# Side-chain chemistry at an antibody interface with a Vibrio PilZ protein

The site on this PilZ domain-containing protein from Vibrio poses a problem of mixed chemistry. Basic, acidic, aromatic and aliphatic side chains lie close together across its strands, loops and helical surface, so an antibody Fv must cover nonpolar patches without burying charges that have no partner. All structures and outcomes below are computed rather than measured, so each verdict on binding is a prediction from a modeled interface.

Target sequence: MTMQNHDDQKRKYYRLKYPVKALPRVRINGDVYHVNEVSEGGLRVTLSSIHQFHQGLMIRGTLQLLNCVLAIEGRILRFDQDEVVLKLSKGPSFKHMAAEQRYLLQHFPTHIHMLRRAAANQVA

Starting Fv: VH: QVQLVQSGAEVKKPGASVKVSCKASGYTFIEYPINWVRQAPGQGLEWMGDILVIAGISQYDKKFQGRVTMTRDTSISTAYMELSRLRSDDTAVYYCARNDSDSKGSRSFDVWGQGTTVTVSS VL: DIQMTQSPSFLSASVGDRVTITCRASQGISKYLAWYQQKPEKAPKRLIYAASSLASGVPSRFSGSGSGTEFTLTISSLQPEDFATYYCQQSLSLKYTFGQGTKLEIK

In silico complex, binder last:
Amino acid sequence: MTMQNHDDQKRKYYRLKYPVKALPRVRINGDVYHVNEVSEGGLRVTLSSIHQFHQGLMIRGTLQLLNCVLAIEGRILRFDQDEVVLKLSKGPSFKHMAAEQRYLLQHFPTHIHMLRRAAANQVA
Amino acid sequence: QVQLVQSGAEVKKPGASVKVSCKASGYTFIEYPINWVRQAPGQGLEWMGDILVIAGISQYDKKFQGRVTMTRDTSISTAYMELSRLRSDDTAVYYCARNDSDSKGSRSFDVWGQGTTVTVSS
Amino acid sequence: DIQMTQSPSFLSASVGDRVTITCRASQGISKYLAWYQQKPEKAPKRLIYAASSLASGVPSRFSGSGSGTEFTLTISSLQPEDFATYYCQQSLSLKYTFGQGTKLEIK
């Protein structure tokens, strides 16, 4: 049922897009990758498509946000060129996400203002 | 005019520690990670670790885990690398270098310090 | 860990020659590759980033190509100041790794 799969893949949570200068990091199997977007339910990670990572693979790792470090669990949802999208079953809380936004507003206010402007235009 | 200026040469005995400093100028220090790379005489470049300056979070190569500490002091725009329990094969030039975080996904090292020679001998 | 292998390790050439140095990654690294030049007793200097982008202030005789696992640095007409050691480096994942270097000497 396409509608049921679409609802399971719908965005439930705000996705915080990080500035290139302050990307979080995730350790998976001993290697550390840069994370471009973070939400309570997902990560977008810079990772080349390679033989050891495939759609549906279960992932466990450690996510290093700017303000905290936490364990994550999830699975590879899809590949978008140089990025992989993870759907998390264990990830950041709302409190973690709020703290990250406040920290980025303090240090990268133009970036946060641009994200907020873009979000407002989409909701109209 | 972006610069990384390192502390001067050091001579140490085996078993000692060395702490090398790397002072940044001409850019916003917290916006770029700092990497530490060493080069033994006649050898290639060896990455030791980095520090994500904005968060103070470091990552080390397994080879140095337990002997190296990378820190920073944002009030004086300075990064530090401390290597303990020195051995003669730690004799090398130690460089700091920043990631180019302005290029999309590049993360190459666009600015290097001048290097700090550390000699470990009895 | 991603291993980077350069070839050749040593290269003799004359002023005016076209020189090609290759770099192979042990797994796909997309475009996350840089080239550095190092002269004796000097810090490395970035030449190329993102596989093919020329760094600011680097002469146009330097060029980079490749993606995935195979990369090349080309010097179209060698100049006296180009005799140095060249390193490739992957920047896809932390534990950034360098090739072993290619020493380019005057013939």

Numbering is sequential along each chain, and binder residues are marked VH or VL. Each candidate is made from the running best and compared with it.

## The light-chain rim and CDR-H2

The first candidate, VL Q27I/G28F, ranks far worse than the starting design. The original CDR-L1 residues only graze the target, VL Q27 near target I50 and Q52, and VL G28 near target S48 and I50. The edited Fv cannot be placed reliably, so the cause is uncertain, but a phenyl ring replacing glycine may crowd the rim or distort the loop.

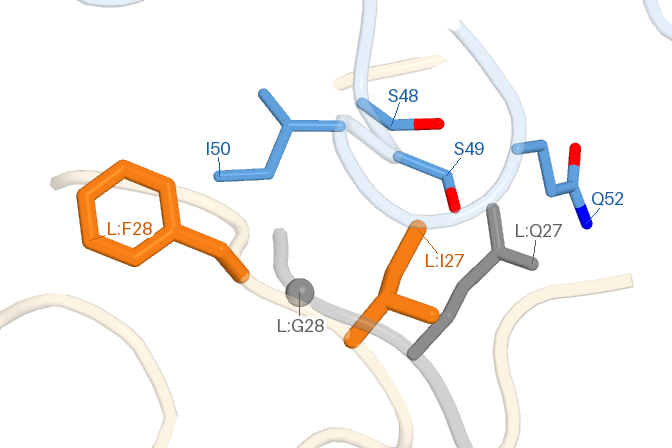
VL Q27I/G28F beside target S48, S49, I50 and Q52, with old side chains in gray, new ones in orange and target residues in blue. In every panel, a dashed line is a polar contact in that particular model; the text follows the consensus of the predictions, so the two can differ.

VH D50F/S103D is strongly disfavored by the calculation. VH D50 in CDR-H2 forms a salt bridge with target R25, a strand residue, whereas VH S103 in CDR-H3 hardly reaches target V20. No dependable complex emerges, and the likelier liability is removing the carboxylate that pairs with the arginine.

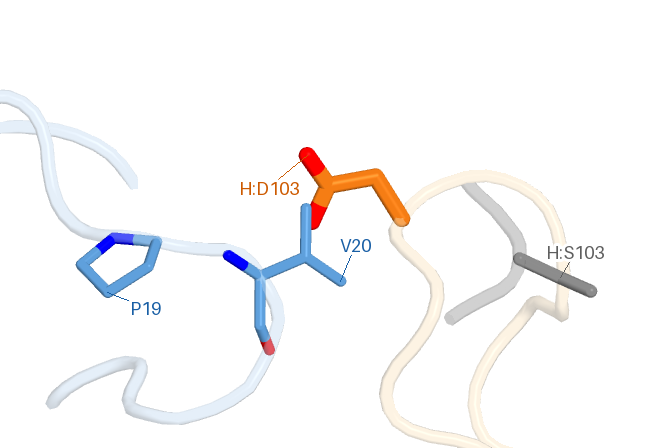
VH S103D, overlaid on the earlier pose, near target P19 and V20.

With VH I54Q and VL L92Q, predicted binding is greatly reduced. VH I54 in CDR-H2 rests against target Y103, H107 and F108 and makes a backbone hydrogen bond to that tyrosine, while VL L92 in CDR-L3 lies on target T46. The new contacts are unresolved. Both edits put a polar amide where a hydrocarbon packs, and either could be responsible.

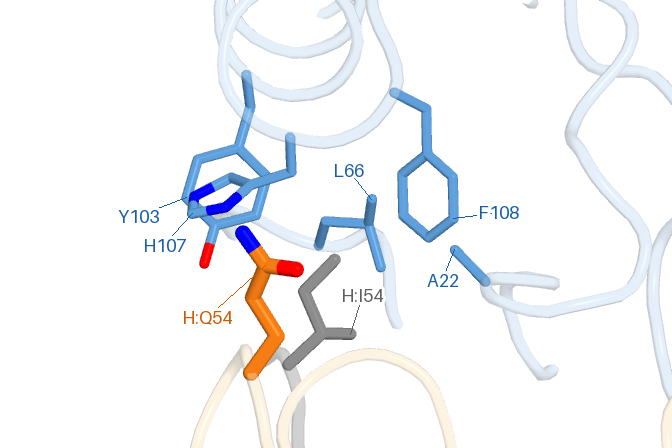
VH I54Q, overlaid on the earlier pose, among target A22, L66, Y103, H107 and F108.

The candidate VH L52F/S101R is predicted to bind more weakly. In CDR-H2, VH L52 only skims target L23, R25 and L66, whereas phenylalanine presses on target P24, R25 and L66. In CDR-H3, arginine keeps the serine's contact with target K21 but brings like charges together. Elsewhere, CDR-L3 contacts shift and VH I54 loses target H107. Repulsion or displacement may outweigh the ring's added packing.

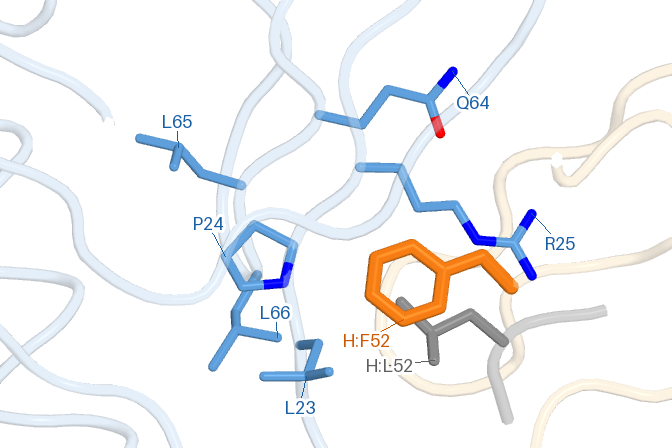
VH L52F beside target L23, P24, R25 and L66.

## The heavy-chain loops and CDR-L3

VH I30L/D102V leaves predicted binding essentially unchanged. Leucine in CDR-H1 turns a glancing approach to target H107 into packing, and VH position 102 has no steady partner before or after. A salt bridge also appears between VH K104 and target E83, as does a backbone hydrogen bond from VL G28 to target S48. These additions bring no net benefit, and the edits are not kept.

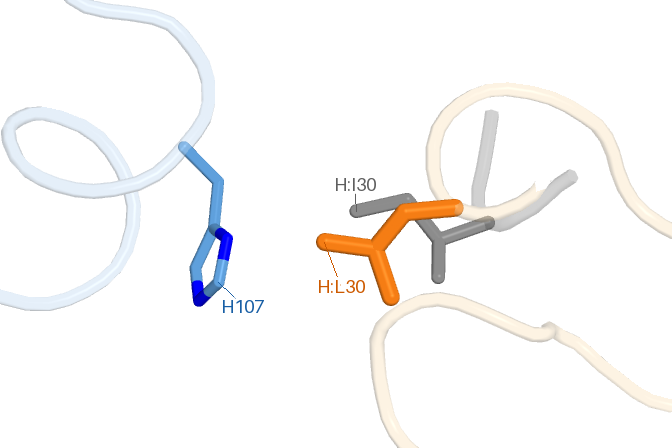
VH I30L beside target H107.

For VH I54S/S101Q, the ranking is far worse. The original residues meet the target's aromatic cluster and K21, respectively, and the candidate has no trustworthy pose. Serine, like glutamine earlier, probably cannot supply the nonpolar surface of VH I54, although neither substitution is tested alone.

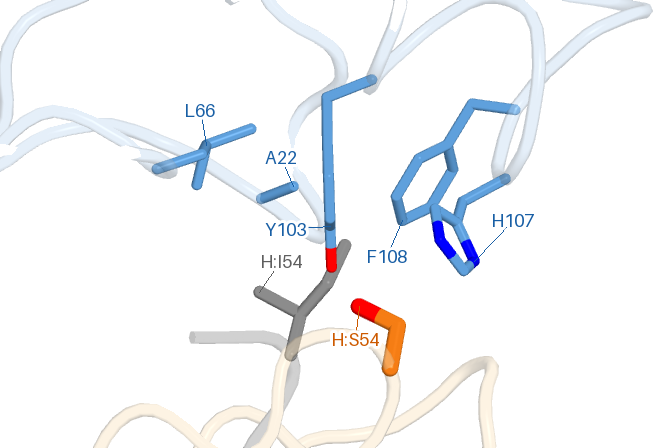
VH I54S among target A22, L66, Y103, H107 and F108.

Combining VH D50L with VL Y96N sharply reduces predicted binding. Leucine is close to aspartate in size but cannot pair with the charge of target R25, and asparagine removes a CDR-L3 ring at the fringe of target H34. The resulting geometry is uncertain, but the missing charge is again a plausible cause.

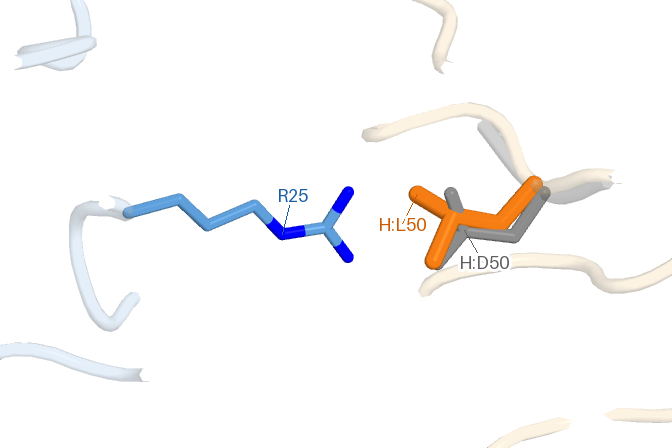
VH D50L, overlaid on the earlier pose, beside target R25.

VH D102S with VL L92R ranks worse. VH D102 has no lasting target contact to lose, so suspicion falls on exchanging the leucine against target T46 for a long, charged side chain. Without a reliable model of the complex, this remains an inference.

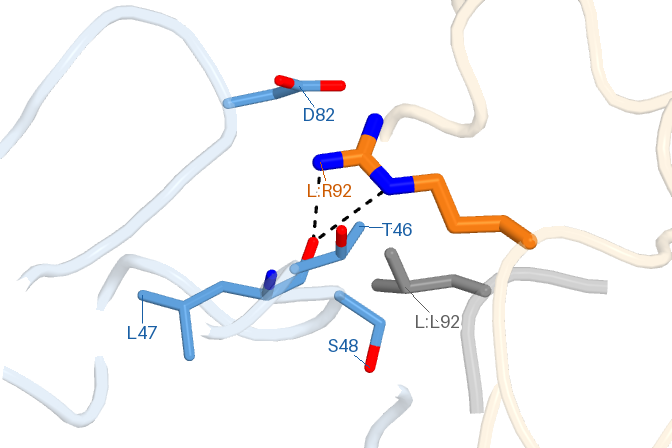
VL L92R near target T46, L47, S48 and D82.

The pair VH D50S/D102T is predicted to bind much more weakly, and its placement is unresolved. Since VH D102 does not steadily engage the target, the salt bridge from VH D50 to target R25 is the more obvious loss. A small, neutral hydroxyl appears to be no substitute for the carboxylate.

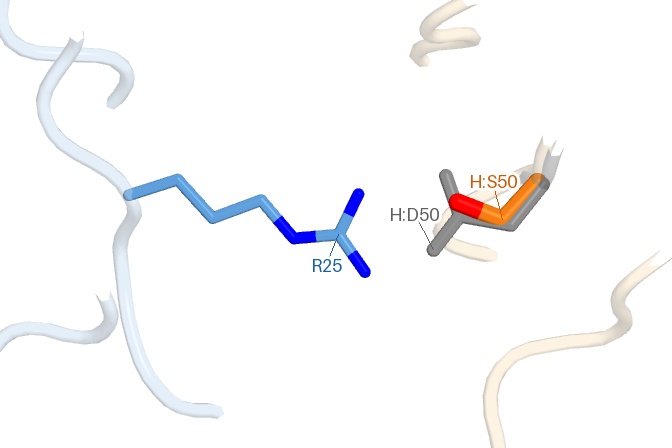
VH D50S, overlaid on the earlier pose, beside target R25.

VH D50W/A55L ranks far worse. Tryptophan removes the acidic partner of target R25, and leucine adds bulk where VH A55 already meets target L66. No credible pose shows how either fits. Aromatic, aliphatic and small polar replacements of VH D50 all accompany large losses, which points to charge as the shared cause, although each comes with a second edit.

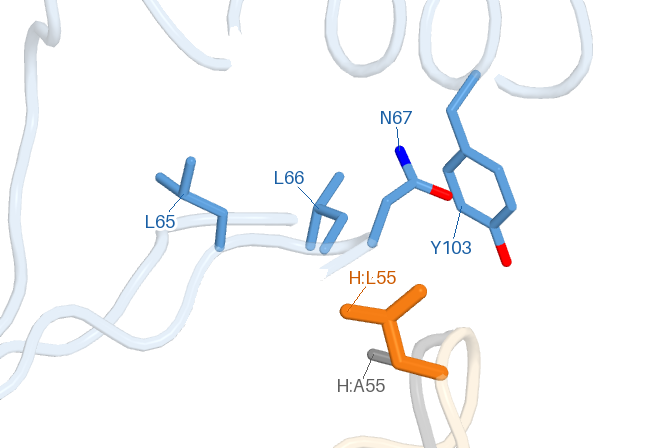
VH A55L, overlaid on the earlier pose, near target L65, L66, N67 and Y103.

## Around target D82, R25 and Q64

VH G105L with VL Y32R is predicted to bind more tightly and becomes the running best. In CDR-L1, the tyrosine lying against target T46 and D82 gives way to an arginine that forms a salt bridge with that aspartate. VH position 105 in CDR-H3 makes no steady contact in either form. Meanwhile, VH K104 gains packing with target V20, VL Q27 hydrogen-bonds to the backbone of target S48, and VL S93 leaves target Y33. Charge pairing is the simplest explanation, but the leucine may contribute by reshaping its loop. Both edits are carried forward.

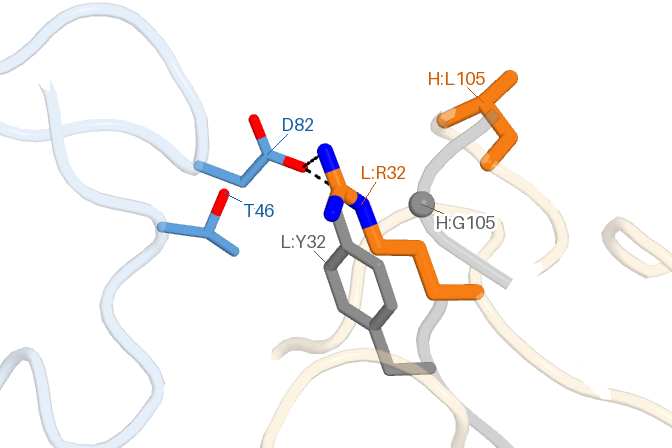
VL Y32R and VH G105L, shown with target T46 and D82.

After VH E31Q and VL L94E, predicted binding is about the same. Glutamine in CDR-H1 gives up the salt bridge to target K21, stays against target F108 and hydrogen-bonds to the backbone of target H107. Glutamate in CDR-L3 preserves the leucine's packing with target R25, V32 and H34, adding a salt bridge to the arginine and a hydrogen bond to the histidine. Gains and losses may cancel, and neither edit is retained.

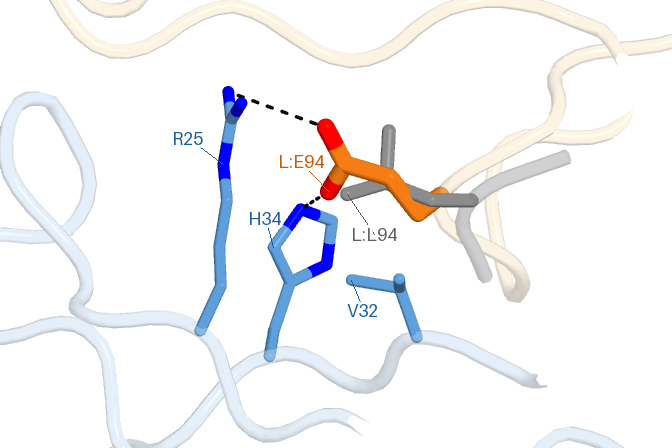
VL L94E beside target R25, V32 and H34.

VH I57T/S103D ranks level with the running best, which stays in place. Threonine in CDR-H2 largely withdraws from target Q64, and VH Q59 loses its hydrogen bond to target R27, apparently at little cost. Aspartate remains as marginal to target V20 as serine is. Its tolerance here supports the view that VH D50F drives the earlier loss involving VH S103D.

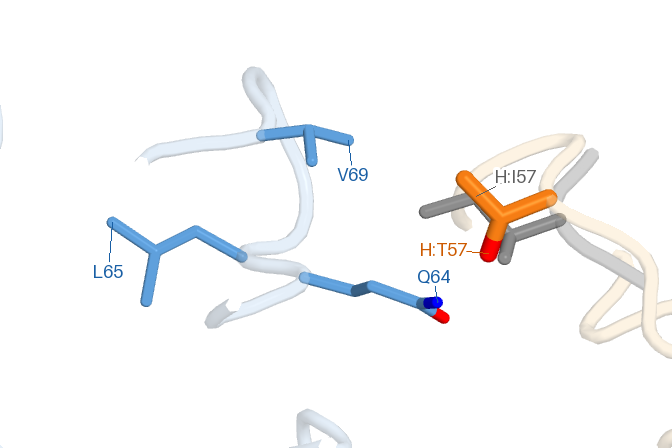
VH I57T near target Q64, L65 and V69.

## CDR-H3 and the surrounding loops

VH K104P/R107I is favored by the calculation and becomes the running best. Beforehand, VH K104 touches target V20 and pairs with target E83, while VH R107 hydrogen-bonds to the backbone of target V20 and leans on target H34. Afterwards, proline and isoleucine both sit against the valine, and VL Y96 gains a hydrogen bond to the histidine. The gain comes despite losing the bridge to target E83, the bridge from VH E31 to target K21 and some packing around that lysine. Nonpolar cover for the valine and a stiffer loop are plausible reasons, though the edits cannot be separated.

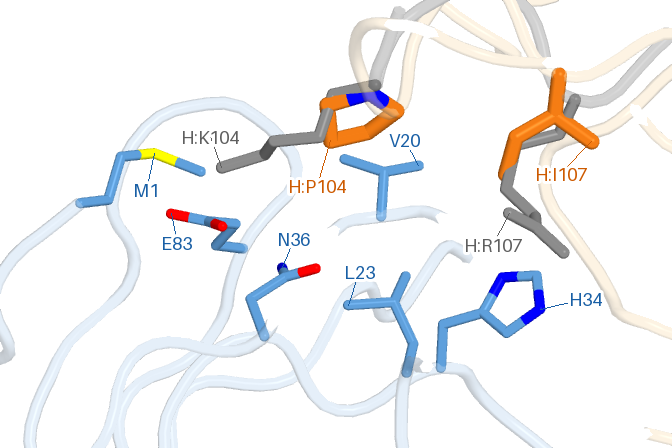
VH K104P/R107I with target V20, L23, H34 and E83.

The calculation finds VH Y32F/I57V about equal to the running best, and the edits are set aside. Phenylalanine in CDR-H1 lies against target K21 just as tyrosine does, suggesting that the hydroxyl is dispensable. Valine, like threonine before it, loosens the contact with target Q64 without an evident penalty.

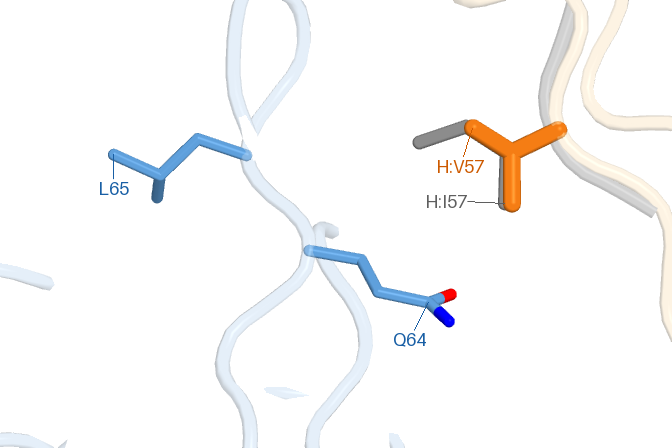
VH I57V beside target Q64 and L65.

VH S103K with VL L92R is predicted to bind far more weakly. Lysine, like serine, only brushes target V20. VL L92, which now rests on target S48, becomes an arginine that contacts target L47 and hydrogen-bonds to the backbones of target L47 and D82. Further contacts appear elsewhere, so the contacts alone do not explain the loss. Burying a charge, or adding one near VL R32, may be costly, and both candidates containing VL L92R are disfavored.

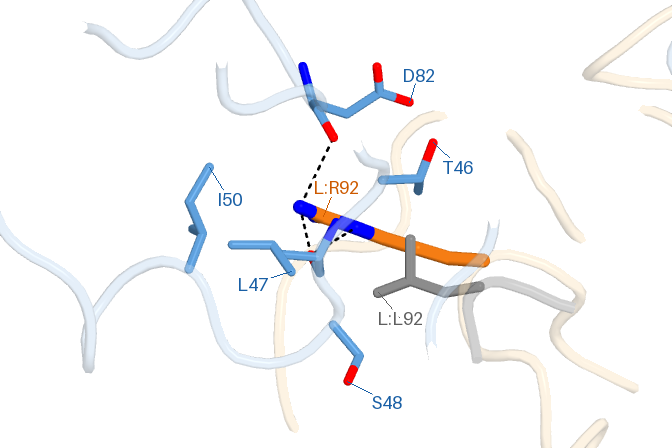
VL L92R among target T46, L47, S48, I50 and D82.

## The assembled interface

The best design overall carries VH K104P/G105L/R107I and VL Y32R. It ranks far better than the start, and its interface is modeled with confidence.

Final Fv: VH: QVQLVQSGAEVKKPGASVKVSCKASGYTFIEYPINWVRQAPGQGLEWMGDILVIAGISQYDKKFQGRVTMTRDTSISTAYMELSRLRSDDTAVYYCARNDSDSPLSISFDVWGQGTTVTVSS VL: DIQMTQSPSFLSASVGDRVTITCRASQGISKRLAWYQQKPEKAPKRLIYAASSLASGVPSRFSGSGSGTEFTLTISSLQPEDFATYYCQQSLSLKYTFGQGTKLEIK

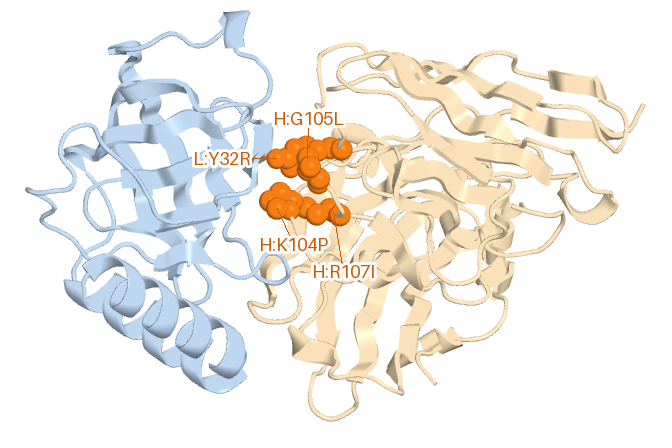
The whole final complex, with the target in pale blue, the binder in pale orange and side chains that differ from the start as orange spheres.

The predictions favor a binder that matches particular target charges, with aspartate at VH 50 for target R25 and arginine at VL 32 for target D82. They also favor nonpolar side chains at the packing sites: VH I54 against target A22, L66, Y103, H107 and F108, VH P104 and I107 around target V20, and VL L92 beside target S48. VL L94 and Y96 complete the cover of target H34. VH 57 tolerates smaller side chains, VH 32 accepts phenylalanine, and VL 94 can take glutamate, at least alongside VH E31Q.

The changes to avoid, as inferred from paired edits, are neutral residues at VH 50, polar ones at VH 54, glutamine or arginine at VL 92, and bulky hydrophobic residues at VL 27 and 28 together. Added positive charge at VH 101 or 103 is also suspect. Across this site, the predictions favor side chains suited to their immediate neighbors over the simple accumulation of contacts.